Engineer: The target is a Spy/CpxP family protein refolding chaperone from unclassified Thiomonas.

Target sequence: MGMMGERGMAAGMMGRGDPTARMENRLGAMKAQLQITPQQEPAWDAFKAQAKKQADAMQSMRTTLFEAKGNAPERMEQRTQLMQARVAGMETMTAAMKTLYAELSPGQQAILNQQFGAMRGTRRGAPAGAQ

Starting nanobody, numbered sequentially along the chain: QVQLQESGGGLVQAGGSLRLSCAASGSIFNIYLLGWYRQAPGKLRELVAAILDGDVLRYADSVKGRFTISRDNAKNTVYLQMNSLKAEDTAVYYCNAFEISRGKLYKYWGQGTQVTVSS

All structures and changes in binding here are predictions, not measurements.

What does Tyr32Gly + Leu52Asp do to the starting nanobody?

Analyst: Predicted binding is weaker, with no reliable placement on the target. In the starting design, our reference, Tyr32 in CDR1 hydrogen-bonds to target Gln54 and lies against target Ala57 and Met61, while Leu52 in CDR2 covers target Ala88. Glycine removes the ring, and aspartate brings charge to a nonpolar spot. Either could be responsible.

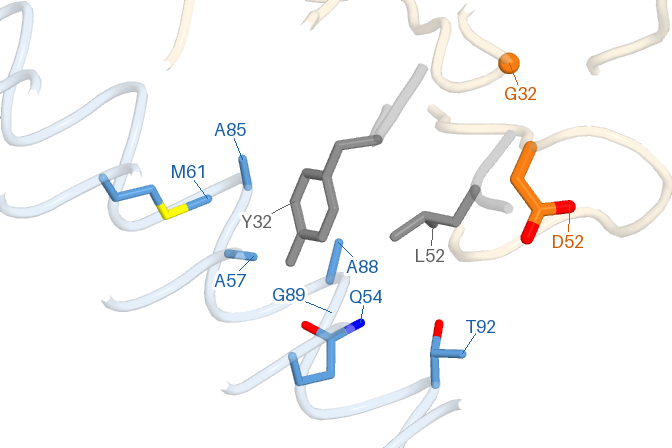
Tyr32Gly + Leu52Asp is laid onto the earlier pose near target Gln54, Ala57, Met61 and Ala88, with old side chains gray, new ones orange and target residues blue. Throughout, dashed lines are the polar contacts of just the one model drawn; the description keeps to bonds found in a majority of the models.

Engineer: What about Leu57Thr, in CDR2?

Analyst: Predicted affinity is essentially unchanged. The binder's Leu57 has no consistent partner, and threonine only grazes target Glu91. Elsewhere, binder Tyr37 gains a hydrogen bond to target Gln84 and binder Arg58 meets target Val87, without evident benefit. The reference stays.

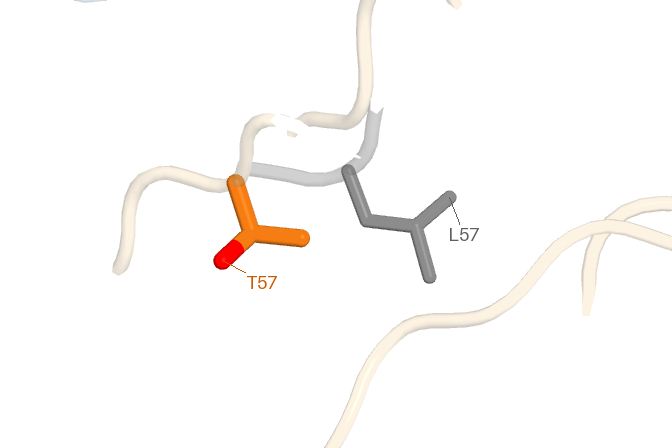
Leu57Thr is shown with no target residue close enough to draw.

Engineer: And Phe98Leu, in CDR3?

Analyst: It makes predicted binding weaker. The binder's Phe98 rests against target Ala85, but the leucine design has no dependable pose, so its contacts cannot be read. In this sequence the smaller side chain may leave too little surface against the helix. The edit is dropped.

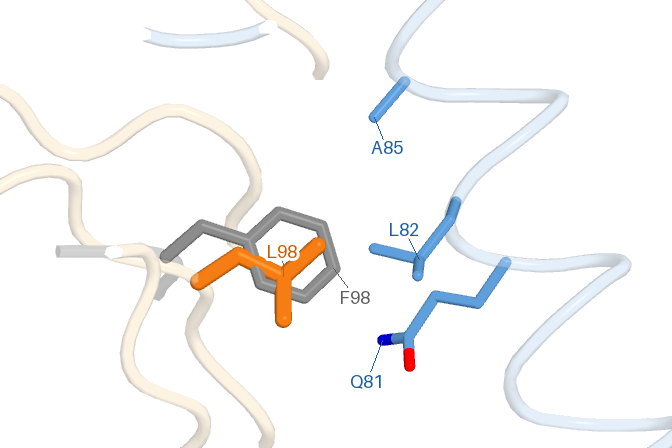
Phe98Leu is shown with target Gln81, Leu82 and Ala85.

Engineer: How does Leu52Thr fare?

Analyst: Predicted binding holds about level. Threonine keeps leucine's contact with target Ala88, and its hydroxyl adds a hydrogen bond to target Thr92. Binder Leu33 also reaches that alanine. The new bond may simply offset the loss of nonpolar surface, and the reference is unchanged.

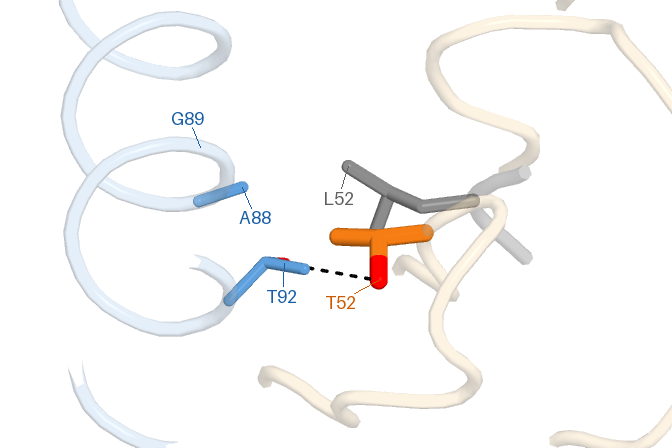
Leu52Thr appears beside target Ala88, Gly89 and Thr92.

Engineer: What happens with Gly103Glu + Leu105Asp, both in CDR3?

Analyst: Predicted affinity falls, and the complex has no trustworthy arrangement. In the reference, binder Gly103 makes a backbone hydrogen bond to target Ser60. Binder Leu105 sits against target Ser60, Met61 and Leu82, with a backbone bond to target Thr64. A carboxylate probably suits that greasy patch poorly, though the glutamate could contribute too. Neither edit is kept.

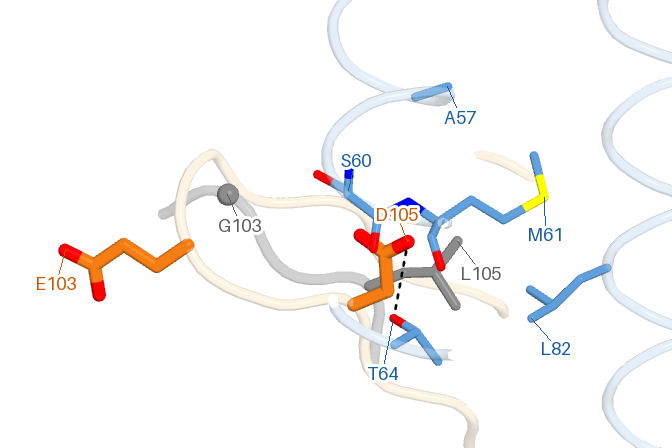
Gly103Glu + Leu105Asp is shown with target Ala57, Ser60, Met61, Thr64 and Leu82.

Engineer: What does Tyr32Ile do by itself?

Analyst: Predicted binding is weaker, and where the nanobody sits becomes uncertain. Isoleucine is hydrophobic, but it has neither tyrosine's hydrogen bond to target Gln54 nor its flat ring to lay over target Ala57 and Met61. Nonpolar character alone seems insufficient, so tyrosine stays.

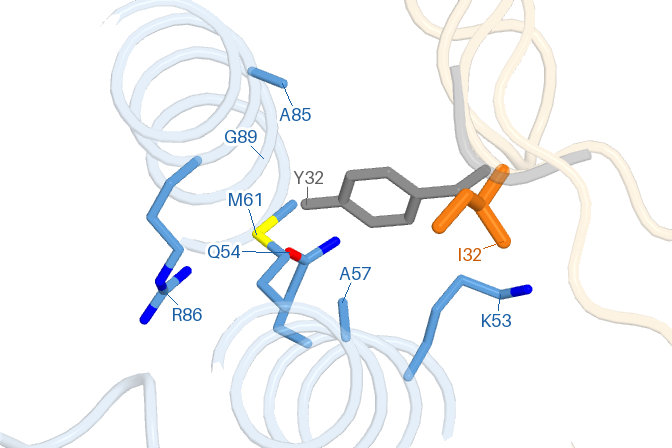
Tyr32Ile is laid onto the earlier pose near target Gln54, Ala57 and Met61.

Engineer: And Tyr32Phe + Lys107Ser?

Analyst: The pair lowers predicted affinity and yields no convincing pose. Phenylalanine retains the ring but lacks the hydroxyl for bonding to target Gln54. The binder's Lys107, in CDR3, only brushes target Gln78 in the reference. That makes the hydroxyl the likelier loss, although this design cannot separate the edits. We keep the reference.

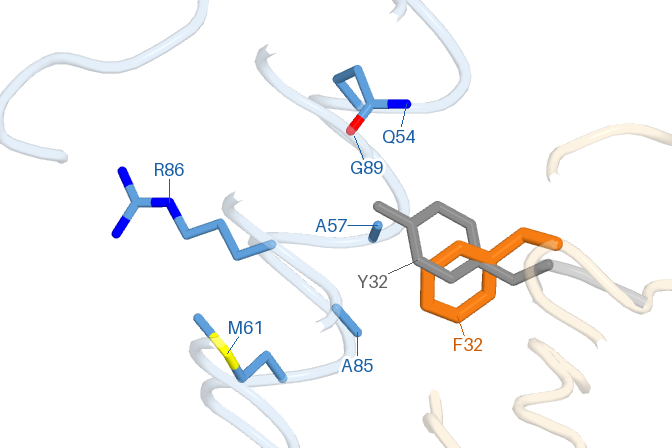
Tyr32Phe is shown with target Gln54, Ala57 and Met61.

Engineer: What about Leu52Thr + Lys107Ser?

Analyst: Predicted binding is stronger, and this becomes the reference. Binder Thr52 again touches target Ala88 and hydrogen-bonds to target Thr92, while binder Ser107 has no regular partner. Binder Val56 gains contact with target Glu91, and binder Arg58 bonds to the backbone of target Gln84. Since Leu52Thr alone is neutral, the serine appears to matter, at least alongside threonine. Its own contacts do not explain why.

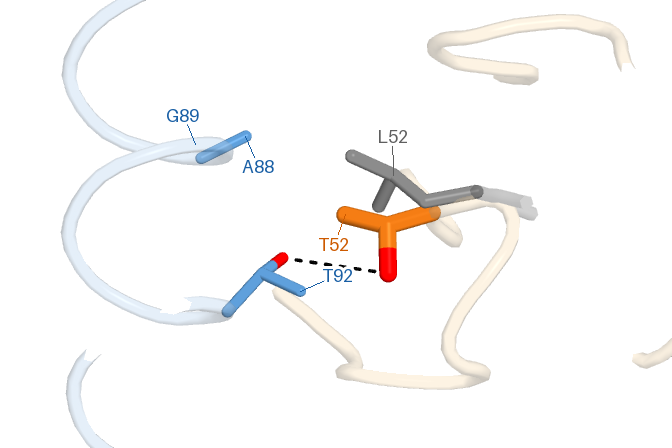
Leu52Thr is shown with target Ala88, Gly89 and Thr92.

Engineer: What does Phe98Leu do in this background?

Analyst: Here predicted affinity rises, and the edit is carried forward. Phenylalanine lies against target Gln81 and Ala85, and leucine keeps only the glutamine. Binder Asn96 and Ser107 now hydrogen-bond to target Gln81, and framework Leu47 meets target Gln84, though binder Arg58 loses its backbone bond. The smaller side chain may let these polar neighbours approach. With Leu52 and Lys107 in the binder the same edit weakens predicted binding, so context matters.

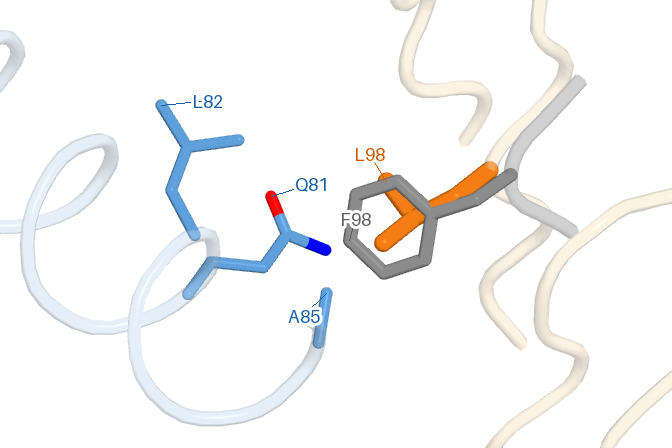
Phe98Leu appears beside target Gln81, Leu82 and Ala85.

Engineer: How about Leu105Phe?

Analyst: This gives stronger predicted binding and a new reference. Phenylalanine preserves leucine's contacts with target Met61 and Leu82 and the backbone bond to target Thr64. It also spreads across target Ala57, Ser60 and Thr64. Binder Tyr32 gives up target Met61, but the broad ring probably fills this largely nonpolar patch more completely.

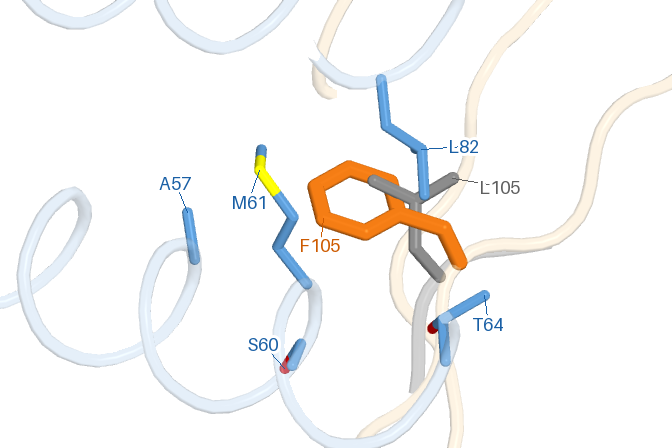
Leu105Phe is shown among target Ala57, Ser60, Met61, Thr64 and Leu82.

Engineer: What comes of Leu33Val + Gly103Arg?

Analyst: Predicted affinity falls, so both are discarded. In CDR1, valine still touches target Ala85 as leucine does. Binder Gly103 skims target Ser60 and Thr63, and arginine extends toward target Thr20, Asp56 and Gln59 without a firm interaction. Meanwhile binder Tyr37 and Leu47 lose target Gln84, and binder Arg58 loses close packing with target Glu91. Either edit might be shifting that face.

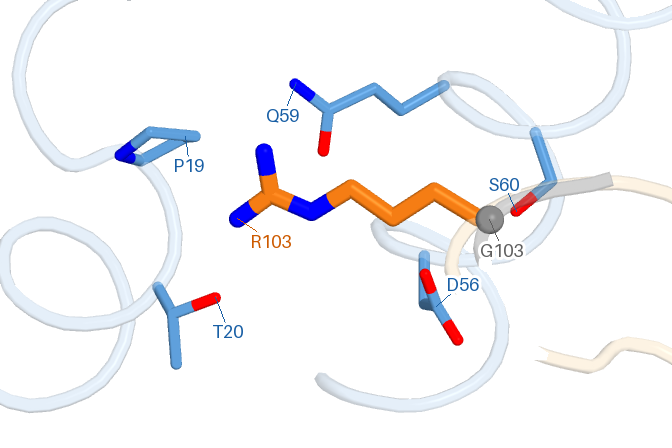
Gly103Arg is shown near target Thr20, Asp56, Gln59 and Ser60.

Engineer: And Gly54Ala + Ile100Met?

Analyst: Predicted binding is stronger, and both enter the reference. In CDR3, Ile100 touches only target Ala57, whereas the longer, flexible methionine lies along target Asp56, Ala57 and Ser60. In CDR2, Gly54 has no stable contact, and alanine just reaches target Gln50 and Thr92. Binder Leu98 also moves from target Gln81 to Leu82. Methionine's wider coverage is a plausible cause, but neither edit is tested alone.

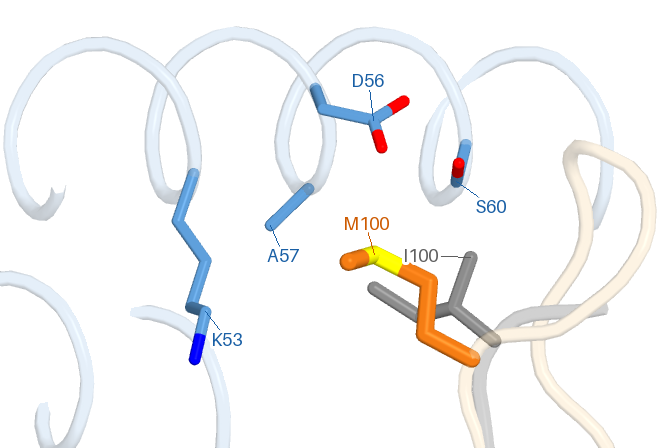
Ile100Met is shown with target Lys53, Asp56, Ala57 and Ser60.

Engineer: What does Gly103Pro do?

Analyst: Predicted affinity hardly moves. Like glycine, proline makes only glancing contact with target Ser60 and Thr63. Binder Tyr32 regains target Met61 and binder Lys104 leans on target Thr64, to no clear advantage. The loop seems to tolerate a stiffer backbone here, and the reference retains glycine.

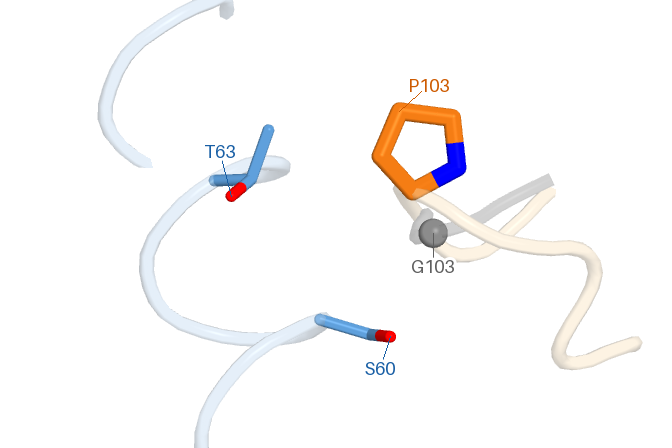
Gly103Pro appears beside target Ser60 and Thr63.

Engineer: How does Leu57Ile + Phe105Tyr compare?

Analyst: Predicted binding is far weaker, and neither is kept. Binder position 57 merely loses a faint touch of target Glu91. Binder Tyr105 stays by target Leu82 but turns toward target Gln78 and hydrogen-bonds to target Gln81, abandoning phenylalanine's contacts with target Ala57, Ser60 and Met61 and its backbone bond to target Thr64. The salt bridge from binder Lys104 to target Glu67 also goes. The hydroxyl may draw the ring off its patch, though the isoleucine cannot be excluded.

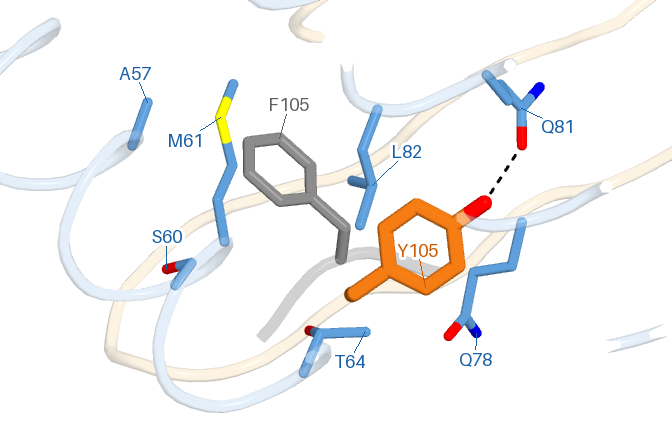
Phe105Tyr is shown with target Met61, Thr64, Gln78, Gln81 and Leu82.

Engineer: What about Tyr32Arg + Leu98Ile?

Analyst: Predicted affinity falls sharply, leaving the reference in place. Arginine loses tyrosine's hold on target Gln54 and Ala57 and brings positive charge next to target Lys53, which is likely repulsive. Isoleucine touches target Gln81 in place of Leu82. Binder Leu33 also comes away from target Ala85, and a new salt bridge from framework Arg45 to target Glu77 does not compensate. Both edits may share in the loss.

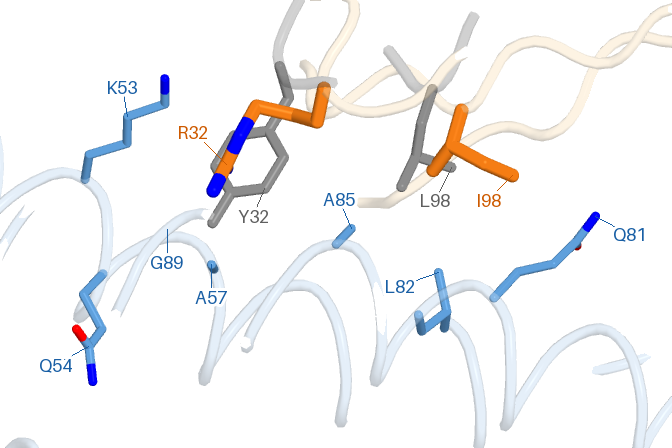
Tyr32Arg + Leu98Ile is shown with target Lys53, Gln54, Ala57, Gln81 and Leu82.

Engineer: And Asn96Tyr + Leu98Ser, in CDR3?

Analyst: The result is much weaker predicted binding, so these are dropped. Tyrosine forfeits asparagine's hydrogen bond to target Gln81 and only grazes target Leu82 and Ala85. Serine loses leucine's contact with target Leu82 and finds no lasting replacement. Binder Ser107 lets go of target Gln81 as well. Together the edits appear to undo both the polar and nonpolar fit here.

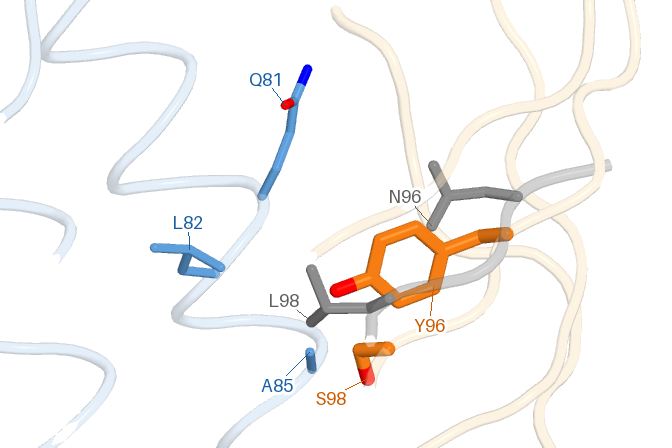
Asn96Tyr + Leu98Ser is shown with target Gln81, Leu82 and Ala85.

Engineer: What does Ser107Asn change?

Analyst: Predicted binding is much the same. Asparagine hydrogen-bonds to target Gln81 just as serine does, suggesting that either small, neutral polar side chain serves. Serine remains in the reference.

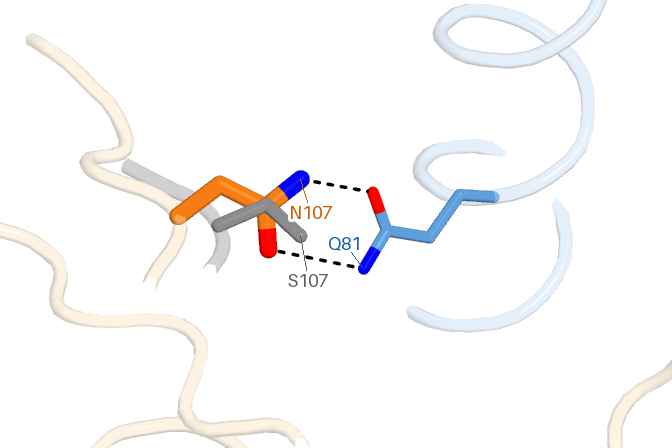
Ser107Asn appears beside target Gln81.

Engineer: And Val56His, in CDR2?

Analyst: There is no appreciable change in predicted affinity. Histidine keeps valine's contacts with target Glu91 and Thr92 and adds a hydrogen bond to the glutamate. That bond may do little more than replace bonds to water. Valine stays.

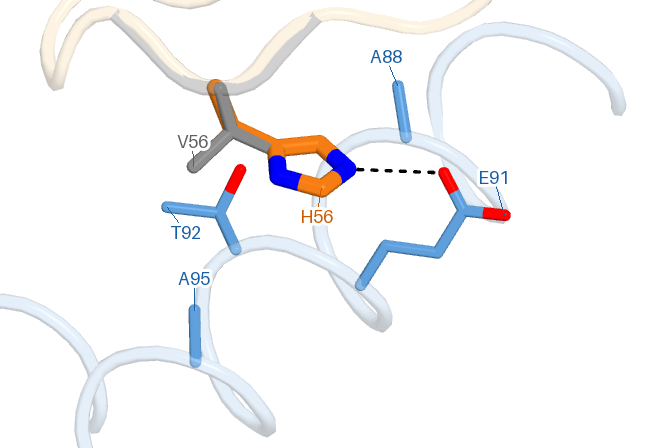
Val56His is shown with target Ala88, Glu91, Thr92 and Ala95.

Engineer: Which design is best overall?

Analyst: It is the reference carrying Leu52Thr + Gly54Ala + Phe98Leu + Ile100Met + Leu105Phe + Lys107Ser. Its predicted binding is far stronger than the starting nanobody's, and its interface is modelled with confidence.

Final sequence: QVQLQESGGGLVQAGGSLRLSCAASGSIFNIYLLGWYRQAPGKLRELVAAITDADVLRYADSVKGRFTISRDNAKNTVYLQMNSLKAEDTAVYYCNALEMSRGKFYSYWGQGTQVTVSS

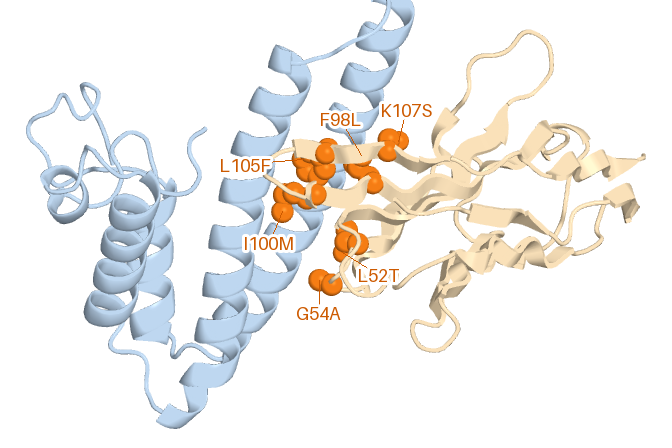
The whole final complex has the target in pale blue, the binder in pale orange and side chains that differ from the start as orange spheres.

Engineer: What does this target want from a binder?

Analyst: The predictions favor nonpolar coverage of its helices, with polar partners around it. Binder Phe105 spans target Ala57, Ser60, Met61 and Leu82, flanked by the binder's flexible Met100 and by Leu98, which is favored once Thr52 and Ser107 are present. Binder Tyr32 supplies a ring and a hydrogen bond to target Gln54. Target Gln81 is suited by small, neutral hydrogen-bonding side chains: asparagine at binder position 96, and serine or asparagine at 107.

Along the same helix, binder Leu33 and Thr52 cover target Ala88, the threonine bonds to target Thr92, and framework Tyr37 and Leu47 engage target Gln84. Salt bridges join binder Asp53 to target Lys53, binder Arg58 to target Glu91 and binder Lys104 to target Glu67, though no edit tests them directly.

The predictions argue against replacing binder Tyr32. With less certainty, because the edits come in pairs, they also disfavor a charge or hydroxyl at binder position 105, serine at 98 and bulk at 96. An extra hydrogen bond alone is no reason to expect stronger binding, especially if nonpolar contact is given up for it.